The target is an OmpR/PhoB-type domain-containing protein from Lentzea, possibly just one domain of it: MREDWVRAPVPHQDLAVRIAMLRARAARYAVPELDASGILRFRARSVVLSPTERALMAELLRRFRGLTSREDLLGRLPTQDGDTSNALHLHIMRLRRRIAPLGLVIKTLWNQGYQLGPASA

The starting design was an 89-residue minibinder: DLEEEFEIEQINFEPDPYYTYPKGDETIIIEIGNKKAILKPGGALMVKAKSEKIAEKIANILRKRYGKKIEAEIYEDNDKVYVAVDPLN

This is the structural model for those sequences.
């Protein structure tokens, strides 16, 4: 409980401004949440992820707004087929489309990996 | 001339019971120069290009010809350049 908004009879407008400022700060620092059932939630919206999408998202979330290496993501892909060496980027393209309605983007950082973050503006 | 500057690889994805392919089951015949490939629902293509300039040319051809039916994206991995092609239908 934040003490600075409850000292004396607080004007109704002053309280509303303080609440709005706290909500704006929380929204700026919001982090997506992925549950065990594969539901990804961000900014009051949600999407269901496939098992492969879930595995990749879990790795991307470990470094939200940061760099997730290709090697870490490749380690999350199924290993039973022999033609997956290039499949990562295709999975990323599909995941990017899946999460766009949540206001999330995946940037490709060439020769380094990928970065999950909120869409600009 | 262009045909010697790239190779097309068909990518097959594993069945995934929770993955919902886009509505539509249209198979698309992808032509680049005299090379053809089949883009099935749930499949994709990876075009290995000899250079970024060739990859850009191929991506532009694909976007102009197949526009709203596919997504084409250039990416580099080490010294290799690709055009990833995924159906949108």
């Amino acid at each position: 409980m934040r003490e600075d908004w409850v000292r004396a009879p607080v004007p109704h407008q002053d309280l509303a401004v303080r609440i709005a400022m706290l909500r704006a700060r929380a929204a700026r620092y919001a982090v997506p949440e992925l549950d065990a059932s594969g539901i990804l939630r961000f900014r009051a919206r949600s999407v269901v992820l496939s098992p492969t999408e879930r595995a990749l998202m879990a790795e991307l979330l470990r470094r939200f707004r940061g760099l997730t290496s290709r090697e870490d993501l490749l380690g999350r892909l199924p290993t039973q087929d022999g033609d997956t060496s290039n499949a990562l980027h295709l999975h990323i393209m599909r995941l990017r489309r899946r999460i766009a309605p949540l206001g999330l983007v995946i940037k490709t950082l060439w020769n380094q990996g990928y970065q999950l973050g909120p869409a600009s503006a | 001339d262009l045909e010697e500057e790239f190779e097309i690889e068909q990518i097959n994805f594993e069945p995934d019971p929770y993955y919902t392919y886009p509505k539509g089951d249209e198979t698309i015949i992808i032509e680049i120069g005299n090379k053809k490939a089949i883009l099935k629902p749930g499949g994709a293509l990876m075009v290995k290009a000899k250079s970024e300039k060739i990859a850009e040319k191929i991506a532009n051809i694909l976007r102009k010809r197949y526009g709203k039916k596919i997504e084409a994206e250039i990416y580099e991995d080490n010294d290799k350049v690709y055009v990833a092609v995924d159906p949108l239908n």

The site was mostly helical, with the target's hydrophobic L90 and M93 lying among H89 and the positively charged R70, R94, R96 and R97. The binder faced it with strands and loops, and also reached the target's loop residue W110. All structures and effects on binding here are computational predictions, and none was measured. Each mutant was built on and compared with the baseline, the best design up to that point.

The first mutant, Y to R at position 19 with E to V at position 71, scored below the baseline. The binder's loop residue Y19 had rested against target S50 and R94, and arginine put a like charge beside R94. On strand 5, valine gave up E71's salt bridge to target R97 and most of its contact with M93. Either change could explain the drop.

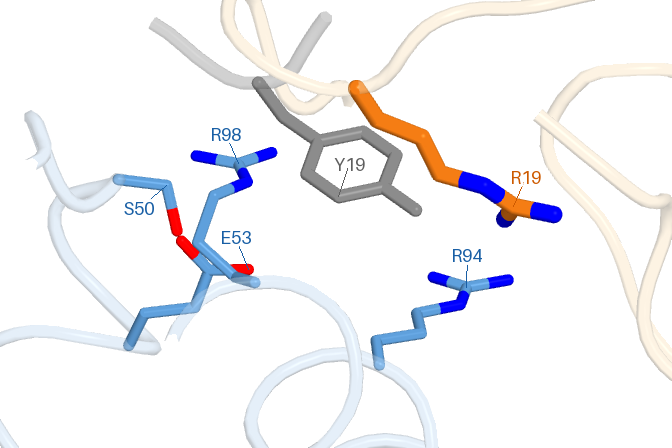
Y to R at position 19, with the old side chain gray, the new one orange, and target S50, E53, R94 and R98 blue. These views use one predicted model apiece and draw its polar contacts as dashes; only those that persist from model to model count as bonds in the text.

E to Q at position 71 with Y to T at position 75 was predicted to be very harmful. Glutamine removed the charge that paired with target R97, and threonine removed a strand 5 ring that lay against target H89. The mutant could not be placed reliably on the target, so its new contacts are unknown.

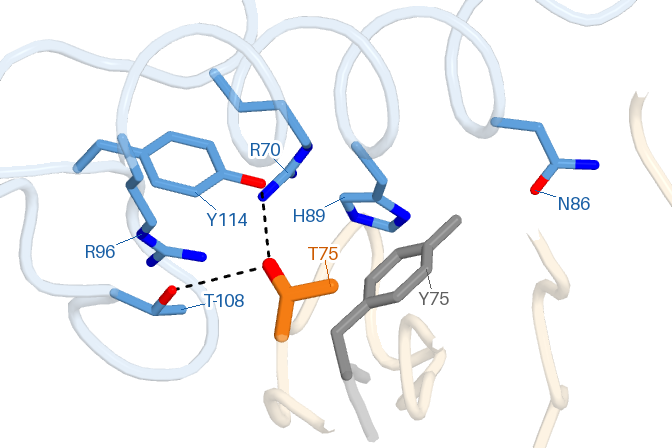
Y to T at position 75, with target residues including N86, H89 and R96.

Combining E to Y at position 9 with G to W at position 42 scored far below the baseline. Binder E9, on strand 1, had only grazed target D83 and N86, as the loop residue G42 had grazed target R94. No dependable complex emerged. The large rings may have lacked room, though such faint contacts explain little.

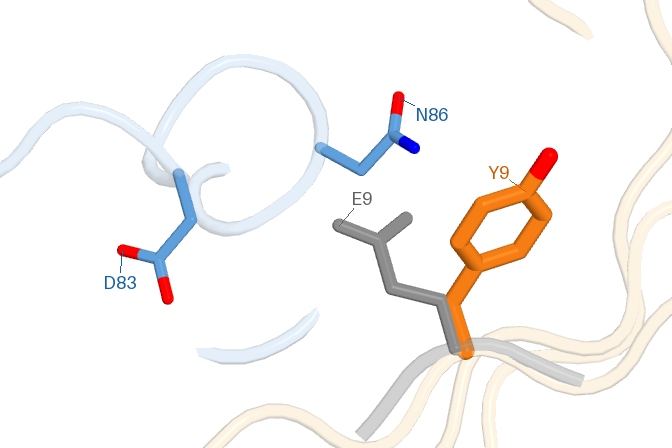
E to Y at position 9, overlaid on the baseline pose with target D83 and N86.

With E to K at position 71 and Y to V at position 82, the design was predicted to bind far worse. Its placement was uncertain, but lysine would be expected to repel target R97. Valine also shortened a strand 6 side chain that had reached target N86.

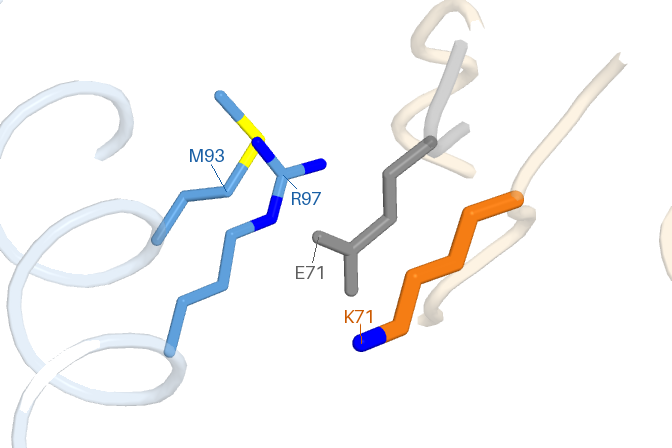
E to K at position 71, with target M93 and R97.

E to R at position 52 plus E to D at position 73 was predicted to be strongly deleterious, leaving no clear binding mode. The binder's helical E52 had hardly met target W110, whereas E73, on strand 5, had hydrogen-bonded to target H89, leaned on M93 and paired with R96. Aspartate keeps the charge but may be too short for those jobs.

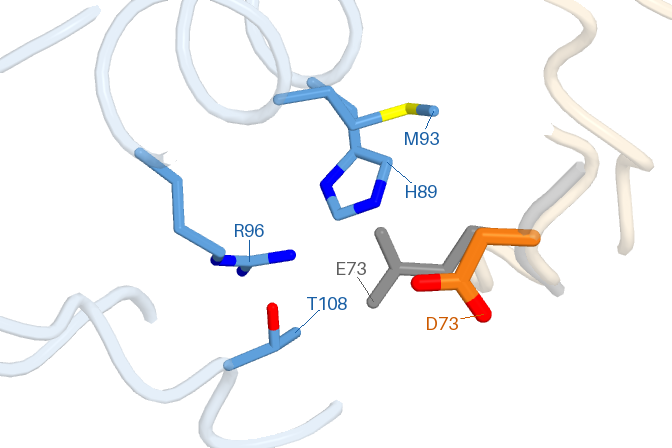
E to D at position 73, overlaid on the baseline pose with target H89, M93, R96 and T108.

The mutant carrying E to V at position 73 and D to Y at position 77 scored far lower than the baseline. It lacked the strand 5 acids that had formed salt bridges with target R96 and R70, a plausible reason why it found no convincing fit on this basic surface.

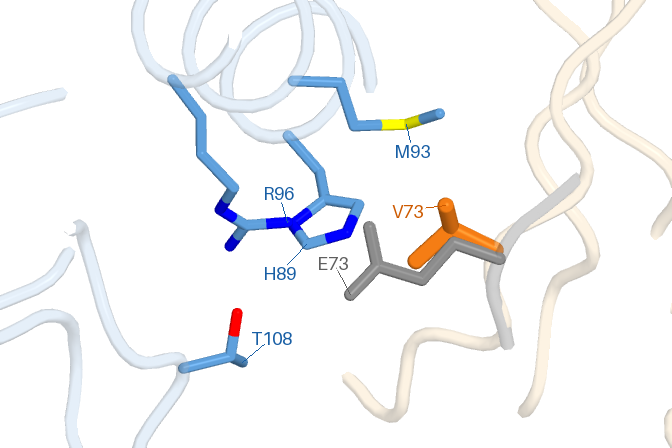
E to V at position 73, overlaid on the baseline pose with target H89, M93, R96 and T108.

Predicted binding fell sharply for Y to F at position 19 with E to L at position 71. Phenylalanine dropped only a hydroxyl, and leucine might have suited target M93, but it cannot pair with R97. The lost charge is a likely cause, though there was no trustworthy complex to inspect.

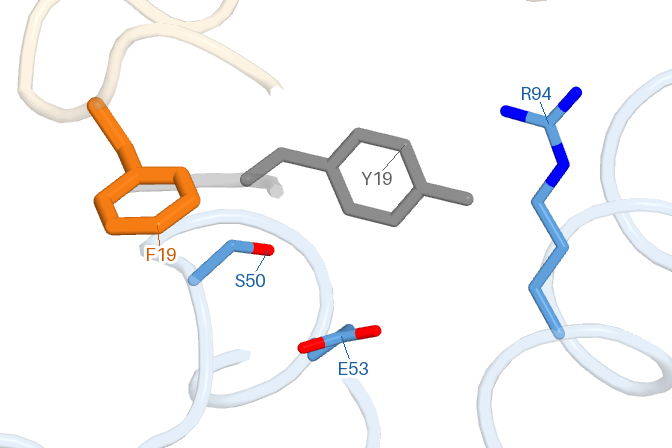
Y to F at position 19, overlaid on the baseline pose with target S50, E53 and R94.

E to G at position 76 with D to G at position 79 was predicted to be helpful, and both entered the baseline. On strand 5, E76 had lain against target W110, while G76 made a backbone-to-backbone hydrogen bond with target N111. Binder loop position 79 went from no steady contact to brushing N111. Glycine's small size and flexibility may have let the two backbones approach.

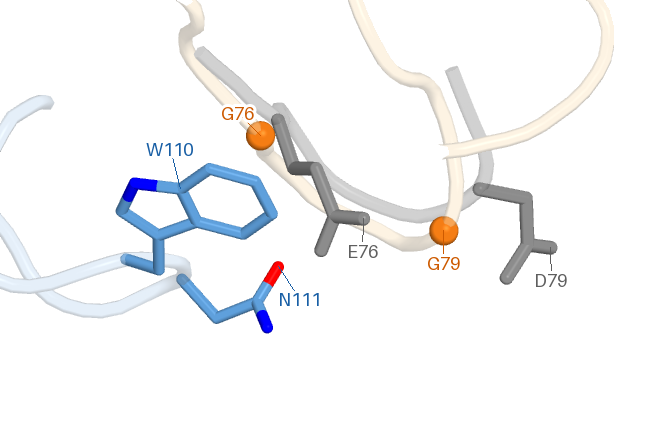
E to G at position 76 and D to G at position 79, with target W110 and N111.

G to Q at position 42 with M to W at position 46 scored far below this new baseline. Binder M46, on strand 4, had fitted against target N86 and L90, where a rigid tryptophan may be too bulky. As with the earlier mutant that replaced G42, the bound arrangement was unresolved, so losing that glycine may also have mattered.

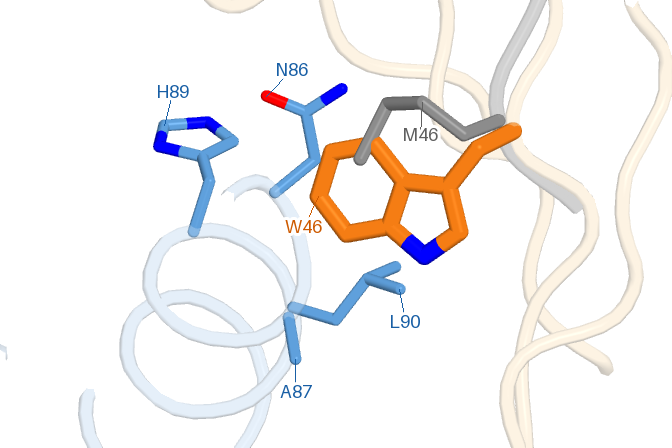
M to W at position 46, overlaid on the baseline pose with target N86, A87, H89 and L90.

Y to D at position 21 together with A to F at position 44 was predicted to bind much worse, with no reliable placement. The binder's loop residue Y21 had only skimmed target R94. A44, on strand 4, had sat directly against target L90, so a phenyl ring there may have pushed the surfaces apart.

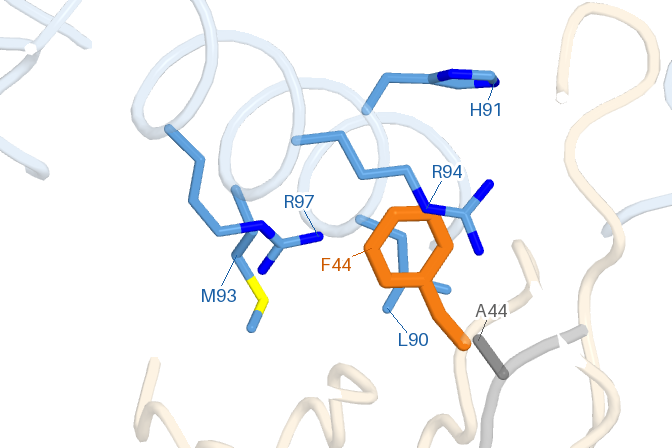
A to F at position 44, overlaid on the baseline pose with target residues including L90, M93 and R94.

Y to D at position 19 with D to K at position 86 was predicted to be highly deleterious. Binder Y19 had hydrogen-bonded to target R94 in this baseline, and D86, on strand 6, had formed salt bridges with target R94 and R97. The new contacts could not be established, but lysine would presumably repel both arginines.

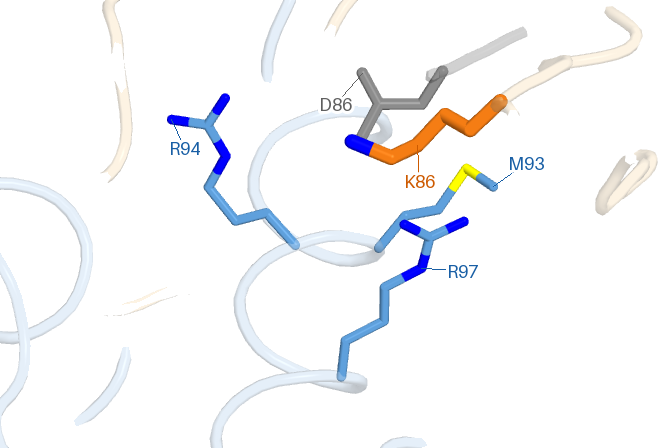
D to K at position 86, with target M93, R94 and R97.

I to P at position 74 with Y to F at position 75 scored above the baseline and was carried forward. These strand 5 positions kept their target partners, W110 and H89 respectively, while binder V81 gained a contact with W110. Proline may have shaped the backbone favorably, but its effect cannot be separated from removal of the tyrosine hydroxyl.

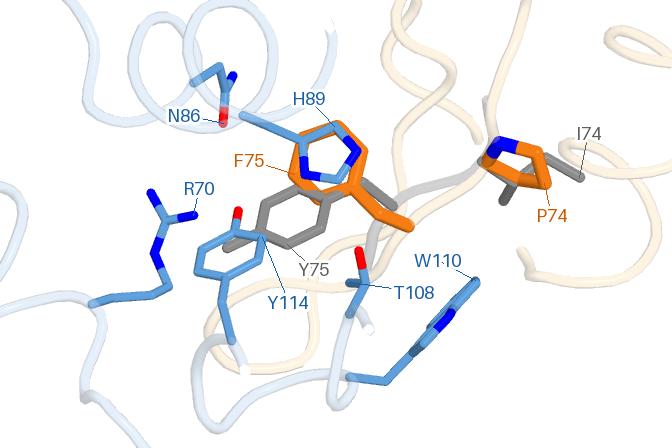
I to P at position 74 and Y to F at position 75, with target residues including H89 and W110.

V to M at position 85 plus D to E at position 86 was predicted to be harmful. Position 85, on strand 6, remained marginal to target L90. Glutamate kept the salt bridges with target R94 and R97, but binder G43 lost its backbone hydrogen bond to R94. The longer acid may have shifted that arginine.

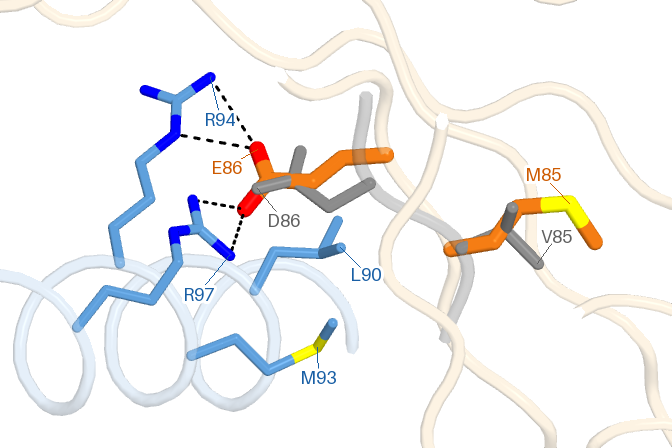
V to M at position 85 and D to E at position 86, with target L90, M93, R94 and R97.

F to L at position 13 with A to G at position 44 was predicted to bind better and became the baseline. In its loop, L13 kept contact with target H91 and R94 and traded L90 for A87, while G44 only grazed target L90. Elsewhere, binder I11 reached target A87, binder A84 switched from target L90 to H89, and binder E73 gained a hydrogen bond to target T108. The smaller residues may have let the sheet settle differently against the helix.

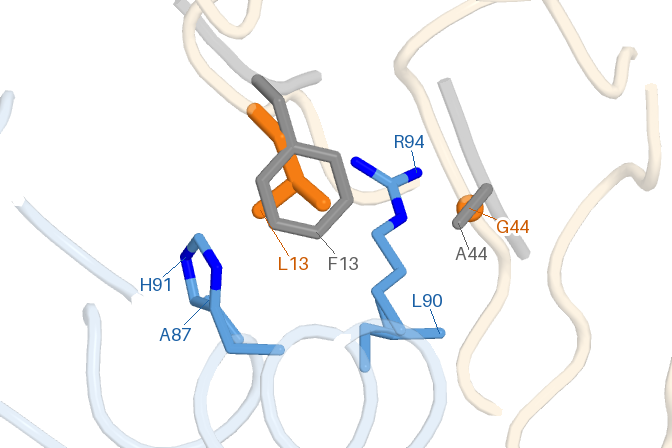
F to L at position 13 and A to G at position 44, with target A87, L90, H91 and R94.

E to K at position 14 with M to V at position 46 was predicted to be neutral and was not kept. The loop lysine just reached target P78, and valine touched target N86 but no longer L90. Binder G42 gained a backbone hydrogen bond to target R94 as binder E73 lost its bond to target T108, so gains and losses may have cancelled.

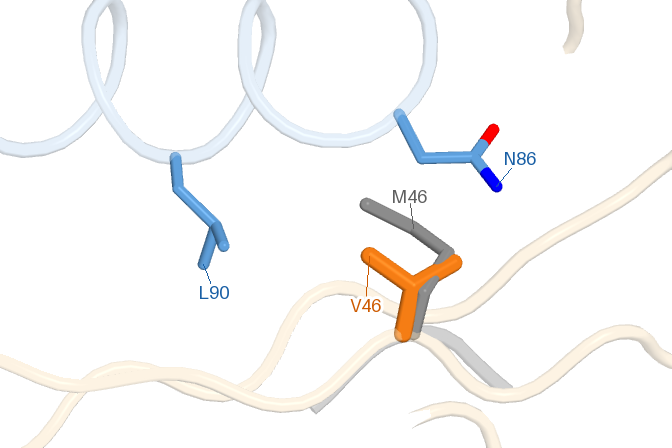
M to V at position 46, with target N86 and L90.

L to P at position 13 with E to V at position 71 scored below the baseline. Proline kept contact with target H91 but lost A87 and R94. Valine still rested on target M93 without the R97 salt bridge, again suggesting that hydrophobic contact alone was not enough there.

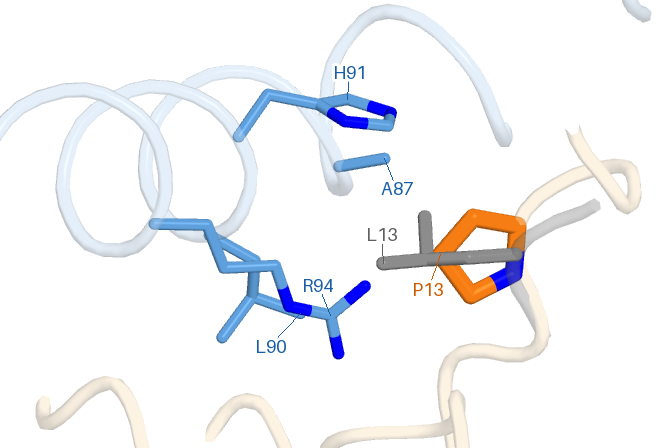
L to P at position 13, with target A87, L90, H91 and R94.

E to D at position 71 with G to N at position 76 was predicted to bind far worse. Aspartate preserved the contact with target M93 and the salt bridge to R97. Asparagine lay against target W110, and the backbone hydrogen bonds from binder positions 76, 77 and 79 to target N111 disappeared, as did binder E73's bond to target T108. This points toward the lost glycine, though neither substitution was tested alone.

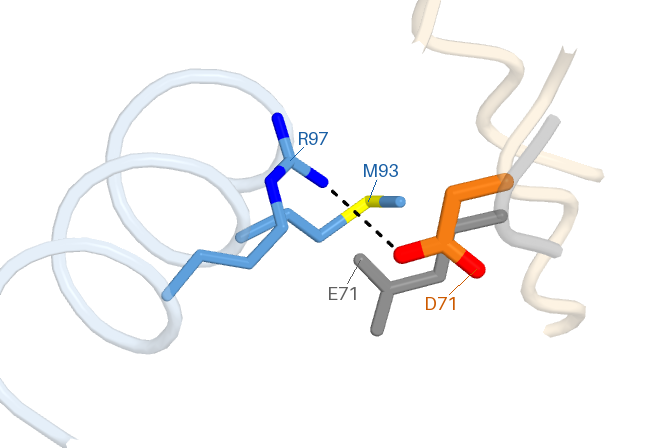
E to D at position 71, with target M93 and R97.

The best design overall therefore carried L13, G44, P74, F75, G76 and G79. It scored far above the start and had a confidently predicted interface.

Its sequence was: DLEEEFEIEQINLEPDPYYTYPKGDETIIIEIGNKKAILKPGGGLMVKAKSEKIAEKIANILRKRYGKKIEAEPFGDNGKVYVAVDPLN

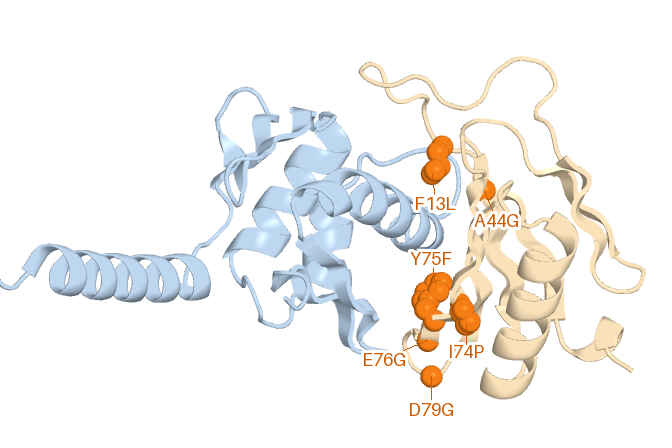
The final complex, with the target pale blue, the binder pale orange, and side chains that differ from the start as orange spheres.

For this target, the predictions favor acids facing the arginines: binder E71 with target R97, E73 with target R96, D77 with target R70, and D86 with target R94 and R97. They also favor moderate hydrophobic side chains at binder positions 11, 13 and 46 along the target helix, a ring at 75 against target H89, and a very small residue at 44, next to the G43 backbone that bonds to target R94. At the target's loop, they favor binder P74 and V81 against W110, with glycines at 76 and 79 in a stretch whose backbone bonds to N111.

Because substitutions came in pairs, the cautions for individual positions are inferences. The predictions argue against neutralizing or reversing those interface acids, assuming that aspartate and glutamate are interchangeable, adding bulk at binder positions 42, 44 and 46, or putting a side chain back at 76.